# Building an Antibody Interface Around an Acidic Loop

A tryptophan on a helix is the most distinctive feature of this site: a broad aromatic surface among mostly charged neighbours. It belongs to an ABM domain-containing protein from Actinomycetota, and the sequence shown may be only one domain of it. The binder is an antibody Fv, with one heavy and one light variable domain.

Target sequence: MDTIGFIAPLLPGKTETDRVAMTSCWRGERKEAYERSRRRLGITREAVFIQPTPNGDVAVVYWEADDVGAALKGMAASDDPFDEWFRDHVREVHGVNLEDGFPPPEQVMDFRAS

Starting antibody, heavy then light chain: VH: EVQLVESGGGLVQPGGSLRLSCAASGFTFSNYHIHWVRQAPGKGLEWVASILPKADYTSYADSVKGRFTISADTSKNTAYLQMNSLRAEDTAVYYCARLRDRKNKKDYKYNNYFLYWGQGTLVTVSS VL: DIQMTQSPSSLSASVGDRVTITCRASQSISDYLAWYQQKPGKAPKLLIYSASTLQSGVPSRFSGSRSGTDFTLTISSLQPEDFATYYCQQTYSTPRTFGQGTKVEIK

A model of the two together, with the target as the first chain:
């Protein structure tokens, strides 16, 4: 299986940068490259929300994937140009290196209707 | 100065095995993807496999998946291509290659091209 | 996978001729295209990257251009040393794929 949900706080002043970038992947100029990257990584669904909080905006990320571990490894290590751009985008707006990984979230429930 | 030197090619029977080596120098080996690209006699170029040594991250073309294994030994700055269950269509010159250095983080269309190539090593699969 | 269709498969030309080789991508690849030159018994040599940018040390008679998904390598005045096979390659998405090649023969 596989699902994963995690948060990625946005650096101050970077929310619009992230919104524009994600929109470019979903329905803009990066759409084709994004879709090929996610299919190659085995990611079958990706949803990203921007949640305001008292301490700043946070990206909330949810995936469904064939193998979440393999998808994370590929996203962190692939030399595909979209994946390279994506890692640099994450560094710019979240201040983290995907190459270094992150503590895995604990899944505490998983209900699927049908 | 980036250098890539392949070795290990030769004549092998169908169903046999062979291991190719790519000795690298002039760059921090573990930080770069090492690629294998092959060319059948009189034919075009086909990407085969790649590895990023520091992450042990490997990728394979569908035509070789399950039969070829790429690996790396960072203490020797060497990548290997283990080729099993060889077929006649695997006959080719095998090159190892590396992309241009990534210098412009904002323009990814400038650094995704094979600038560095070895001299190639010939693998012949024949009865 | 993105397919790269290259034409012609071969051509013969005289020294001084203008030579044009075409490569078509099976989908949009923006400017993520390279041209390589390969002489017999040698590894490919990068000529042009990002569709139109000359690699260092490549003569200015070589040029590249894009119109949509069609890419063109032009040699403005063919020289004897340009006898080679030329390949395009898309680098928009992995796996990076090559055209089938164009053999340029000098008359």
């Amino acid at each position: 299986m596989d699902t994963i949900g995690f948060i990625a706080p946005l650096l101050p002043g970077k929310t619009e940068t992230d919104r524009v970038a994600m929109t470019s992947c979903w329905r803009g100029e990066r759409k084709e490259a994004y879709e090929r990257s996610r299919r190659r990584l085995g990611i079958t669904r990706e949803a990203v929300f921007i949640q305001p909080t008292p301490n700043g905006d946070v990206a909330v990320v949810y995936w469904e994937a064939d193998d979440v571990g393999a998808a994370l490894k590929g996203m962190a290590a692939s030399d595909d140009p979209f994946d390279e751009w994506f890692r640099d985008h994450v560094r710019e707006v979240h201040g983290v290196n995907l190459e270094d990984g992150f503590p895995p979230p604990e899944q505490v429930m998983d209900f699927r209707a049908s | 100065e980036v250098q890539l030197v392949e070795s290990g090619g030769g004549l092998v029977q169908p169903g046999g095995s062979l291991r190719l080596s790519c000795a690298a120098s002039g760059f921090t080996f573990s930080n770069y993807h090492i690629h294998w690209v092959r060319q059948a006699p009189g034919k075009g170029l086909e990407w085969v496999a790649s590895i990023l040594p520091k992450a042990d991250y490997t990728s394979y073309a569908d035509s070789v998946k399950g039969r070829f294994t790429i690996s790396a030994d960072t203490s020797k700055n060497t990548a290997y291509l283990q080729m099993n269950s060889l077929r006649a269509e695997d006959t080719a010159v095998y090159y190892c290659a590396r992309l241009r250095d990534r210098k412009n983080k904002k323009d990814y269309k400038y650094n995704n091209y094979f600038l560095y190539w070895g001299q190639g090593t010939l693998v012949t699969v024949s009865s | 996978d993105i397919q790269m269709t290259q034409s012609p498969s071969s051509l013969s030309a005289s020294v001084g001729d203008r030579v044009t080789i075409t490569c078509r991508a099976s989908q949009s690849i923006s400017d993520y295209l390279a041209w390589y030159q390969q002489k017999p018994g040698k590894a490919p040599k990068l000529l042009i990257y990002s569709a139109s940018t000359l690699q260092s040390g490549v003569p200015s008679r070589f040029s590249g251009s894009r119109s949509g998904t069609d890419f063109t390598l032009t040699i403005s005045s063919l020289q004897p040393e340009d006898f080679a096979t030329y390949y395009c390659q898309q680098t928009y998405s992995t796996p990076r794929t090559f055209g089938q090649g164009t053999k340029v023969e000098i008359k």

Residues are numbered sequentially along each chain. No binding was measured here: the structures and the effects described are all outputs of a prediction model.

The target's tryptophan is W85. Around it lie the acids E84 and D88 and the proline P81. Next to them, the loop S78, D79 and D80 adds more negative charge, while R36 and R40 supply positive charge on another helix. In the starting model, heavy CDR-H3 covered the W85 region, heavy CDR-H1 and CDR-H2 reached A77 and D79, and the light chain spanned R36, R40 and the acidic loop.

Each candidate below was built on the working design, meaning the best version so far.

## 1. Heavy H35→K

In the heavy H35→K variant, the interaction with the target was predicted to be strengthened, and the substitution entered the working design. Position 35 sits in CDR-H1, where the histidine had hydrogen-bonded to target D79. The lysine formed a salt bridge with the same residue. The likely reason is charge: lysine is reliably positive, whereas histidine is often neutral, and D79 is negative.

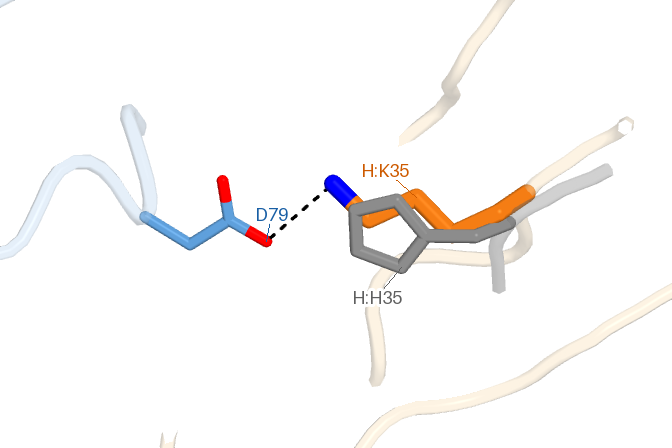
Close-up of heavy H35→K beside target D79, with the old side chain in gray, the new one in orange and the target in blue. In every panel, a dashed line is a polar contact in that particular model; a bond that most other predictions lack is treated as absent in the text.

## 2. Heavy K109→D, light Q27→L and light T94→V

With heavy K109→D, light Q27→L and light T94→V applied together, contact with the target was expected to strengthen, and all three were carried forward. Heavy 109, in CDR-H3, had no steady target contact before or after. In CDR-L1, Q27 gave up hydrogen bonds to E32 and R36, and L27 only grazed them. In CDR-L3, V94 lost the threonine's side-chain hydrogen bonds to R40 and D80 but lay against R40, D79 and D80, keeping its backbone hydrogen bond to D80.

CDR-H3 also shifted: heavy Y110 replaced Y108 against E84 and W85, and touched P81 too. That new aromatic contact may have helped, but the three substitutions cannot be separated.

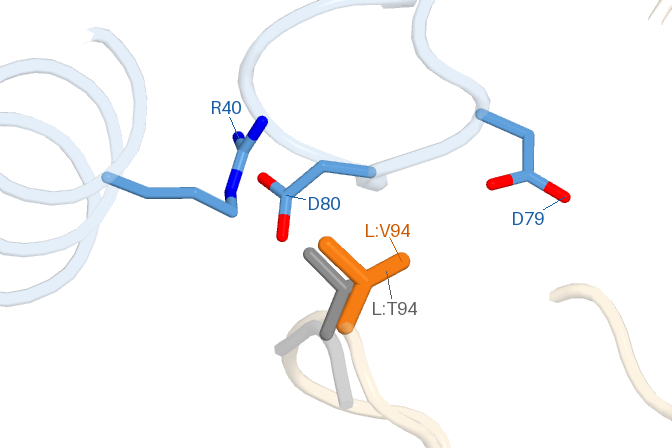
Close-up of light T94→V near target R40, D79 and D80.

## 3. Heavy N31→D, heavy Y108→K, heavy N112→Q and light L27→I

For the binder in complex with the target, the combination of heavy N31→D, heavy Y108→K, heavy N112→Q and light L27→I was predicted to be affinity-enhancing, so all four joined the working design. In CDR-H1, residue 31 touched nothing steadily in either version. In CDR-H3, Y108 had already lost its contacts, and K108 merely brushed D88. Nearby, N112 had grazed E84, while Q112 hydrogen-bonded to it. In CDR-L1, I27 settled against R36 more firmly than L27 had.

Glutamine's longer side chain plausibly helped it reach E84, though the gain belongs to the group.

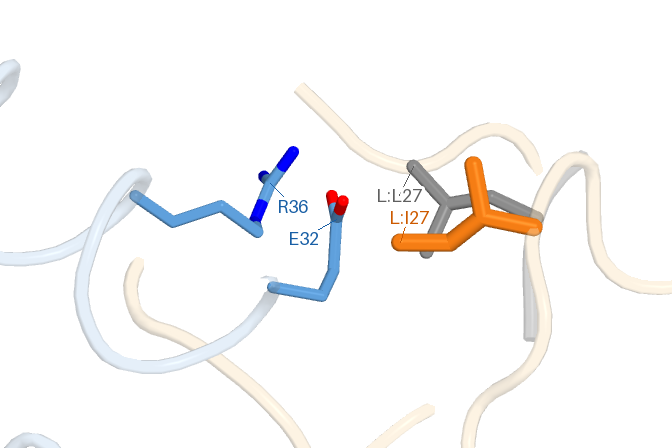
Close-up of light L27→I near target E32 and R36.

## 4. Heavy K35→I, light I27→P, light Y32→F and light R96→A

The binder was changed by heavy K35→I, light I27→P, light Y32→F and light R96→A. What was predicted to follow was a large impairment, and the working design stayed as it was. K35 and, in CDR-L3, R96 had each formed a salt bridge with D79. I35 only skimmed that aspartate, and A96 made no steady contact. In CDR-L1, P27 and F32 kept just traces of the earlier contacts with R36 and P81.

Heavy Q112 did gain a hydrogen bond to the backbone of D79 and contact with P81. Losing two positive partners for D79 is a plausible cause of the drop, but four changes arrived together.

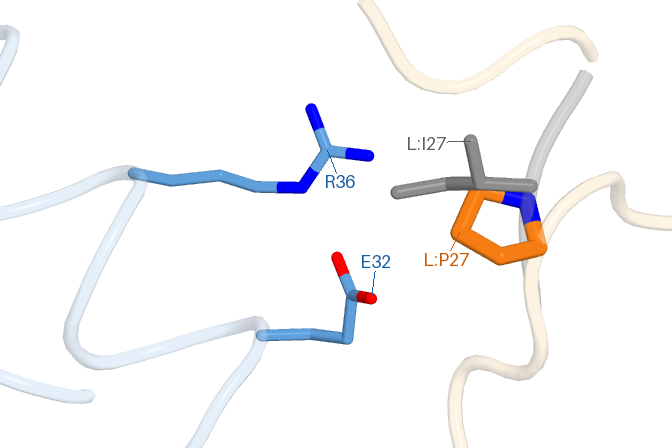
Close-up of light I27→P near target E32 and R36.

## 5. Heavy Y57→N, heavy R102→H and heavy Q112→H

Annotation for heavy Y57→N, heavy R102→H and heavy Q112→H: probably a much worse binder. The working design was kept. In CDR-H2, Y57 had spread over K73, G74, A77 and S78. In CDR-H3, R102 had formed salt bridges with E84 and D88, and Q112 had hydrogen-bonded to E84.

The model could not place this candidate reliably, so its new contacts cannot be read. Asparagine is smaller than tyrosine and has no ring, which may have cost coverage at position 57.

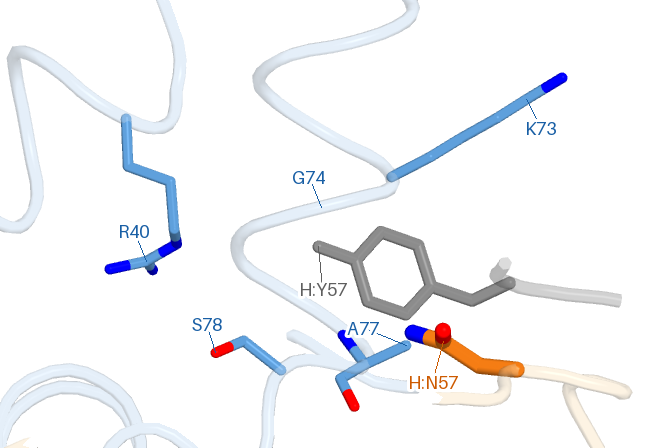
Close-up of heavy Y57→N near target R40, K73, G74, A77 and S78.

## 6. Heavy K35→R, heavy L52→I, heavy L99→F and light I27→D

In the variant carrying heavy K35→R, heavy L52→I, heavy L99→F and light I27→D, the interaction with the target was predicted to be greatly weakened, and none was adopted. K35 had paired with D79, L52 in CDR-H2 had rested on A77, L99 in CDR-H3 had touched D79, and light I27 had covered R36.

No trustworthy placement emerged, so the contacts do not explain the loss. Arginine keeps lysine's positive charge, so a missing charge at position 35 is not the answer.

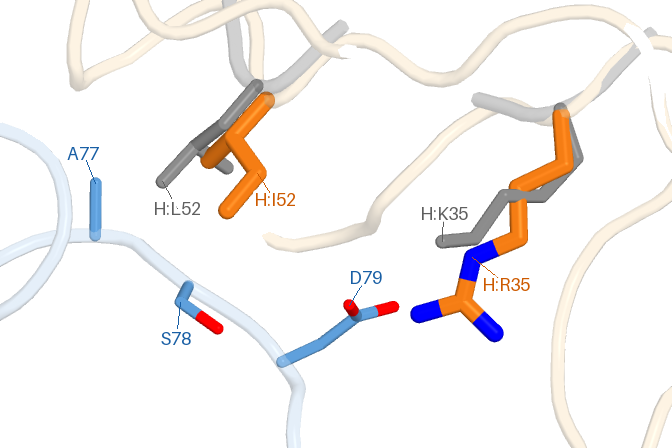
Close-up of heavy K35→R and L52→I, laid onto the earlier design's pose, near target A77, S78 and D79.

## 7. Heavy Y57→K, heavy K105→W and heavy Q112→N

With heavy Y57→K, heavy K105→W and heavy Q112→N applied, contact with the target was expected to weaken severely, so the working design was unchanged. Y57 had covered K73 and its neighbours, and Q112 had bonded to E84. K105, in CDR-H3, had sat close to R91, an unfavourable pairing of like charges.

Removing that pairing did not rescue the group. The model again gave no dependable arrangement. One possible problem is that K57 would bring a positive charge to the area around K73.

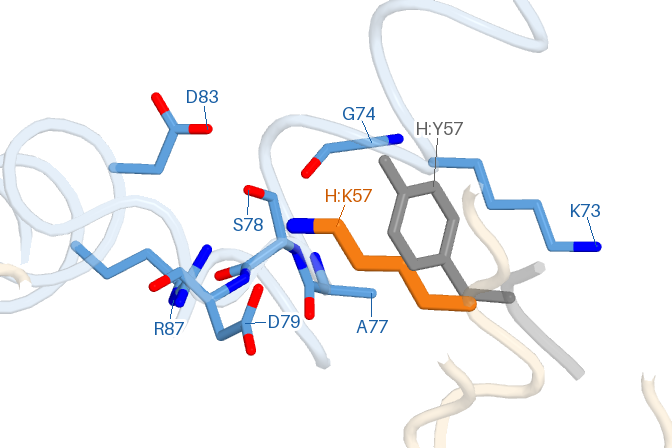
Close-up of heavy Y57→K, laid onto the earlier design's pose, near target K73, G74, A77, S78, D79, D83 and R87.

## 8. Heavy H33→R, heavy K35→H and heavy Y110→F

For the binder in complex with the target, heavy H33→R, heavy K35→H and heavy Y110→F together were predicted to be strongly affinity-reducing, and were left out. In CDR-H1, H33 had hydrogen-bonded to the backbone of A77 and touched S78 and D79, beside the K35 salt bridge. In CDR-H3, Y110 had packed against P81, E84, W85 and D88, with a hydrogen bond to D88.

The binder's position could not be predicted with confidence. Phenylalanine keeps the ring but lacks the hydroxyl, so a lost hydrogen bond to D88 may have contributed.

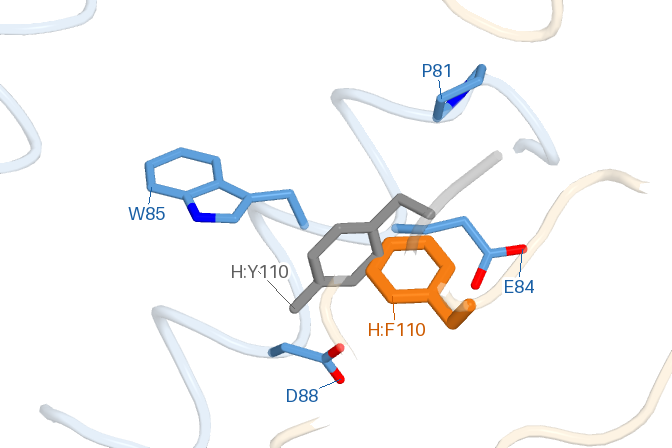
Close-up of heavy Y110→F near target P81, E84, W85 and D88.

## 9. Heavy Y57→K, heavy R102→Y, heavy Y110→L and light R96→S

The binder was changed by heavy Y57→K, heavy R102→Y, heavy Y110→L and light R96→S. What was predicted to follow was another large impairment, and the working design stood. These positions had supplied the CDR-H2 contact around K73, salt bridges to E84 and D88, the aromatic contact with W85, and a salt bridge to D79.

The modelled complex was too uncertain to show what replaced them. Two positive charges that had faced acids were gone, a plausible contributor among several.

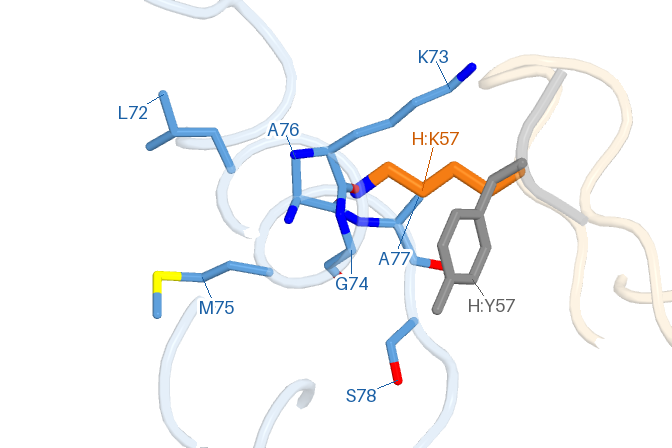
Close-up of heavy Y57→K, laid onto the earlier design's pose, near target L72, K73, G74, M75, A76, A77 and S78.

## 10. Light Y92→F

Annotation for light Y92→F: probably a neutral change. The working design kept its tyrosine. In CDR-L3, Y92 had rested against E32, and F92 touched both E32 and A33. The hydroxyl had no hydrogen bond to the target in the working design, so removing it probably cost little.

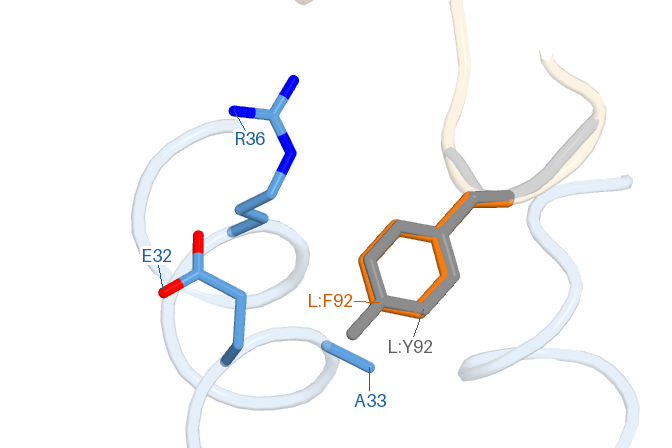
Close-up of light Y92→F near target E32, A33 and R36.

## 11. Heavy Q112→P

In the heavy Q112→P variant, the interaction with the target was predicted to be weakened, and glutamine was retained. Q112 had hydrogen-bonded to E84, whereas P112 lay against D79 and P81. Light V94 also lost its contacts with R40 and D80, including the backbone hydrogen bond to D80. Proline's side chain cannot form the hydrogen bond that glutamine made, which probably accounts for part of the loss.

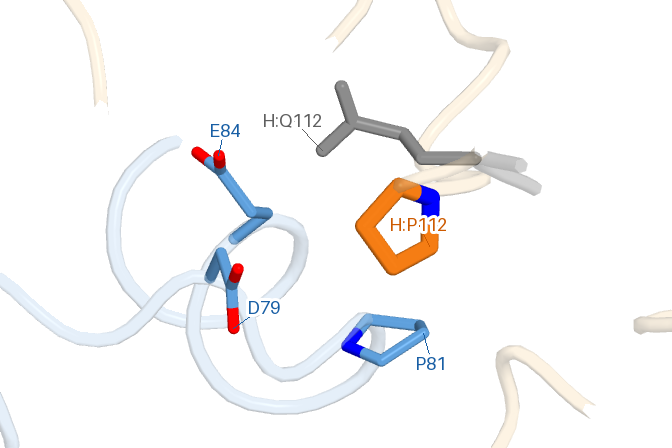
Close-up of heavy Q112→P near target D79, P81 and E84.

## 12. Heavy L99→I, light Y32→P, light V94→T and light R96→S

With heavy L99→I, light Y32→P, light V94→T and light R96→S applied, contact with the target was expected to weaken, and the working design did not change. I99 lost the leucine's contact with D79, P32 lost the tyrosine's contact with P81, and S96 lost the arginine's salt bridge to D79. T94 gained a side-chain hydrogen bond to D80 but no longer touched D79. Heavy R102 also lost its salt bridge with E84.

Serine is uncharged and cannot replace arginine's attraction to D79, one likely factor in a mixed result.

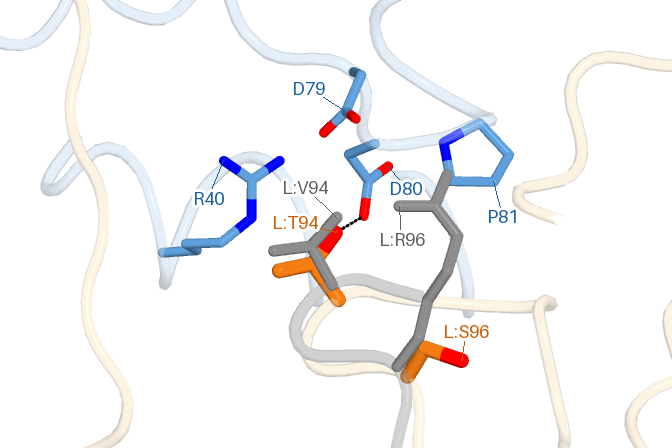
Close-up of light V94→T and R96→S near target R40, D79, D80 and P81.

## 13. Heavy Y57→L, heavy Y110→L, light Y92→N and light R96→K

For the binder in complex with the target, heavy Y57→L, heavy Y110→L, light Y92→N and light R96→K together were predicted to be strongly affinity-reducing, and none was carried forward. L57 kept G74 and A77 but lost K73 and S78. L110 kept P81 and W85 but lost E84 and D88. N92 made only glancing contacts, and light I2 came away from R36. K96, by contrast, preserved the salt bridge to D79.

Leucine is hydrophobic but has neither ring nor hydroxyl, which may explain the thinner contacts at 57 and 110.

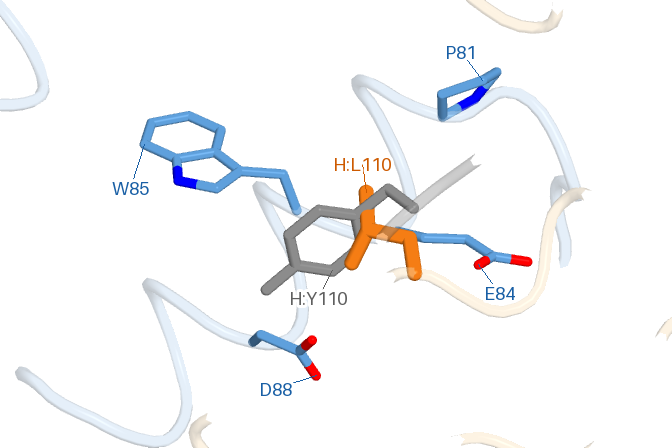
Close-up of heavy Y110→L near target P81, E84, W85 and D88.

## 14. Heavy R102→K

The binder was changed by heavy R102→K. What was predicted to follow was no net effect, and arginine stayed in the working design. R102 had formed salt bridges with E84 and D88, while K102 made no steady contact. No other contact was lost, so those salt bridges may add little on their own.

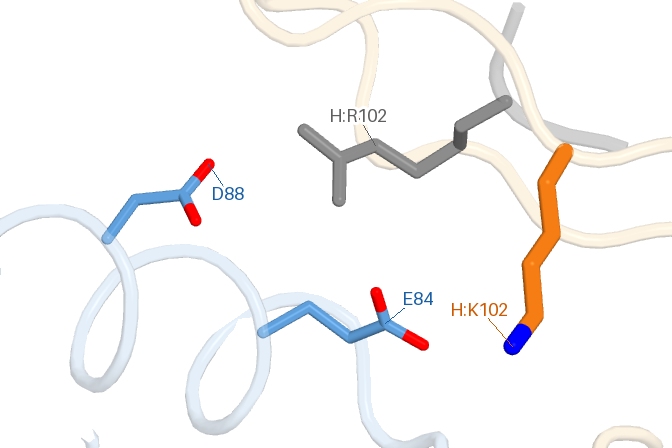
Close-up of heavy R102→K near target E84 and D88.

## The design that came out ahead

The best design overall was the one completed in the third trial, predicted to bind far better than the start, with a confidently modelled interface. It carries heavy N31→D, H35→K, Y108→K, K109→D and N112→Q, and light Q27→I and T94→V.

Final antibody, heavy then light chain: VH: EVQLVESGGGLVQPGGSLRLSCAASGFTFSDYHIKWVRQAPGKGLEWVASILPKADYTSYADSVKGRFTISADTSKNTAYLQMNSLRAEDTAVYYCARLRDRKNKKDKDYNQYFLYWGQGTLVTVSS VL: DIQMTQSPSSLSASVGDRVTITCRASISISDYLAWYQQKPGKAPKLLIYSASTLQSGVPSRFSGSRSGTDFTLTISSLQPEDFATYYCQQTYSVPRTFGQGTKVEIK

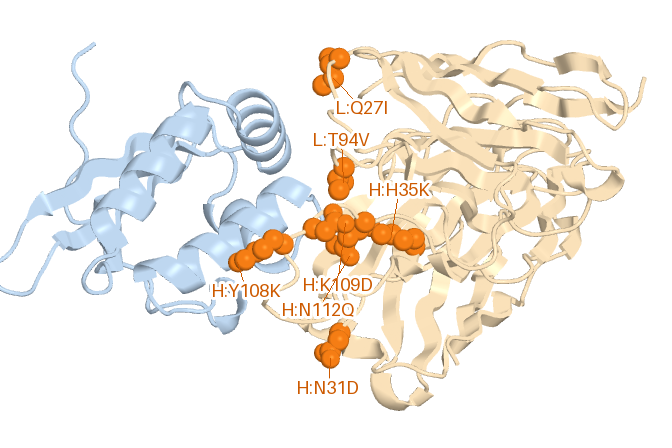
The whole final complex, with the target in pale blue, the binder in pale orange and the side chains that differ from the start as orange spheres.

## What this target wants from a binder

The predictions favor positive charge facing D79. Heavy K35 is the clearest case, since it improved on histidine alone. Light R96 supports the same idea, although its replacements were tested only in groups.

They also favor tyrosine at heavy 57, over K73 to S78, and at heavy 110, against W85 and D88. Every group that replaced either one fared far worse, though none isolated it. Heavy 112 suits glutamine, which can hydrogen-bond to E84; proline there was worse on its own.

On the light chain, a hydrophobic residue at 27 beside R36 and valine at 94 both came with gains, but never alone. Light 92 accepts tyrosine or phenylalanine, and heavy 102 accepts arginine or lysine.

What to avoid, on these predictions, is stripping positive charge from around D79, trading the two heavy-chain tyrosines for smaller or charged side chains, and putting proline at heavy 112.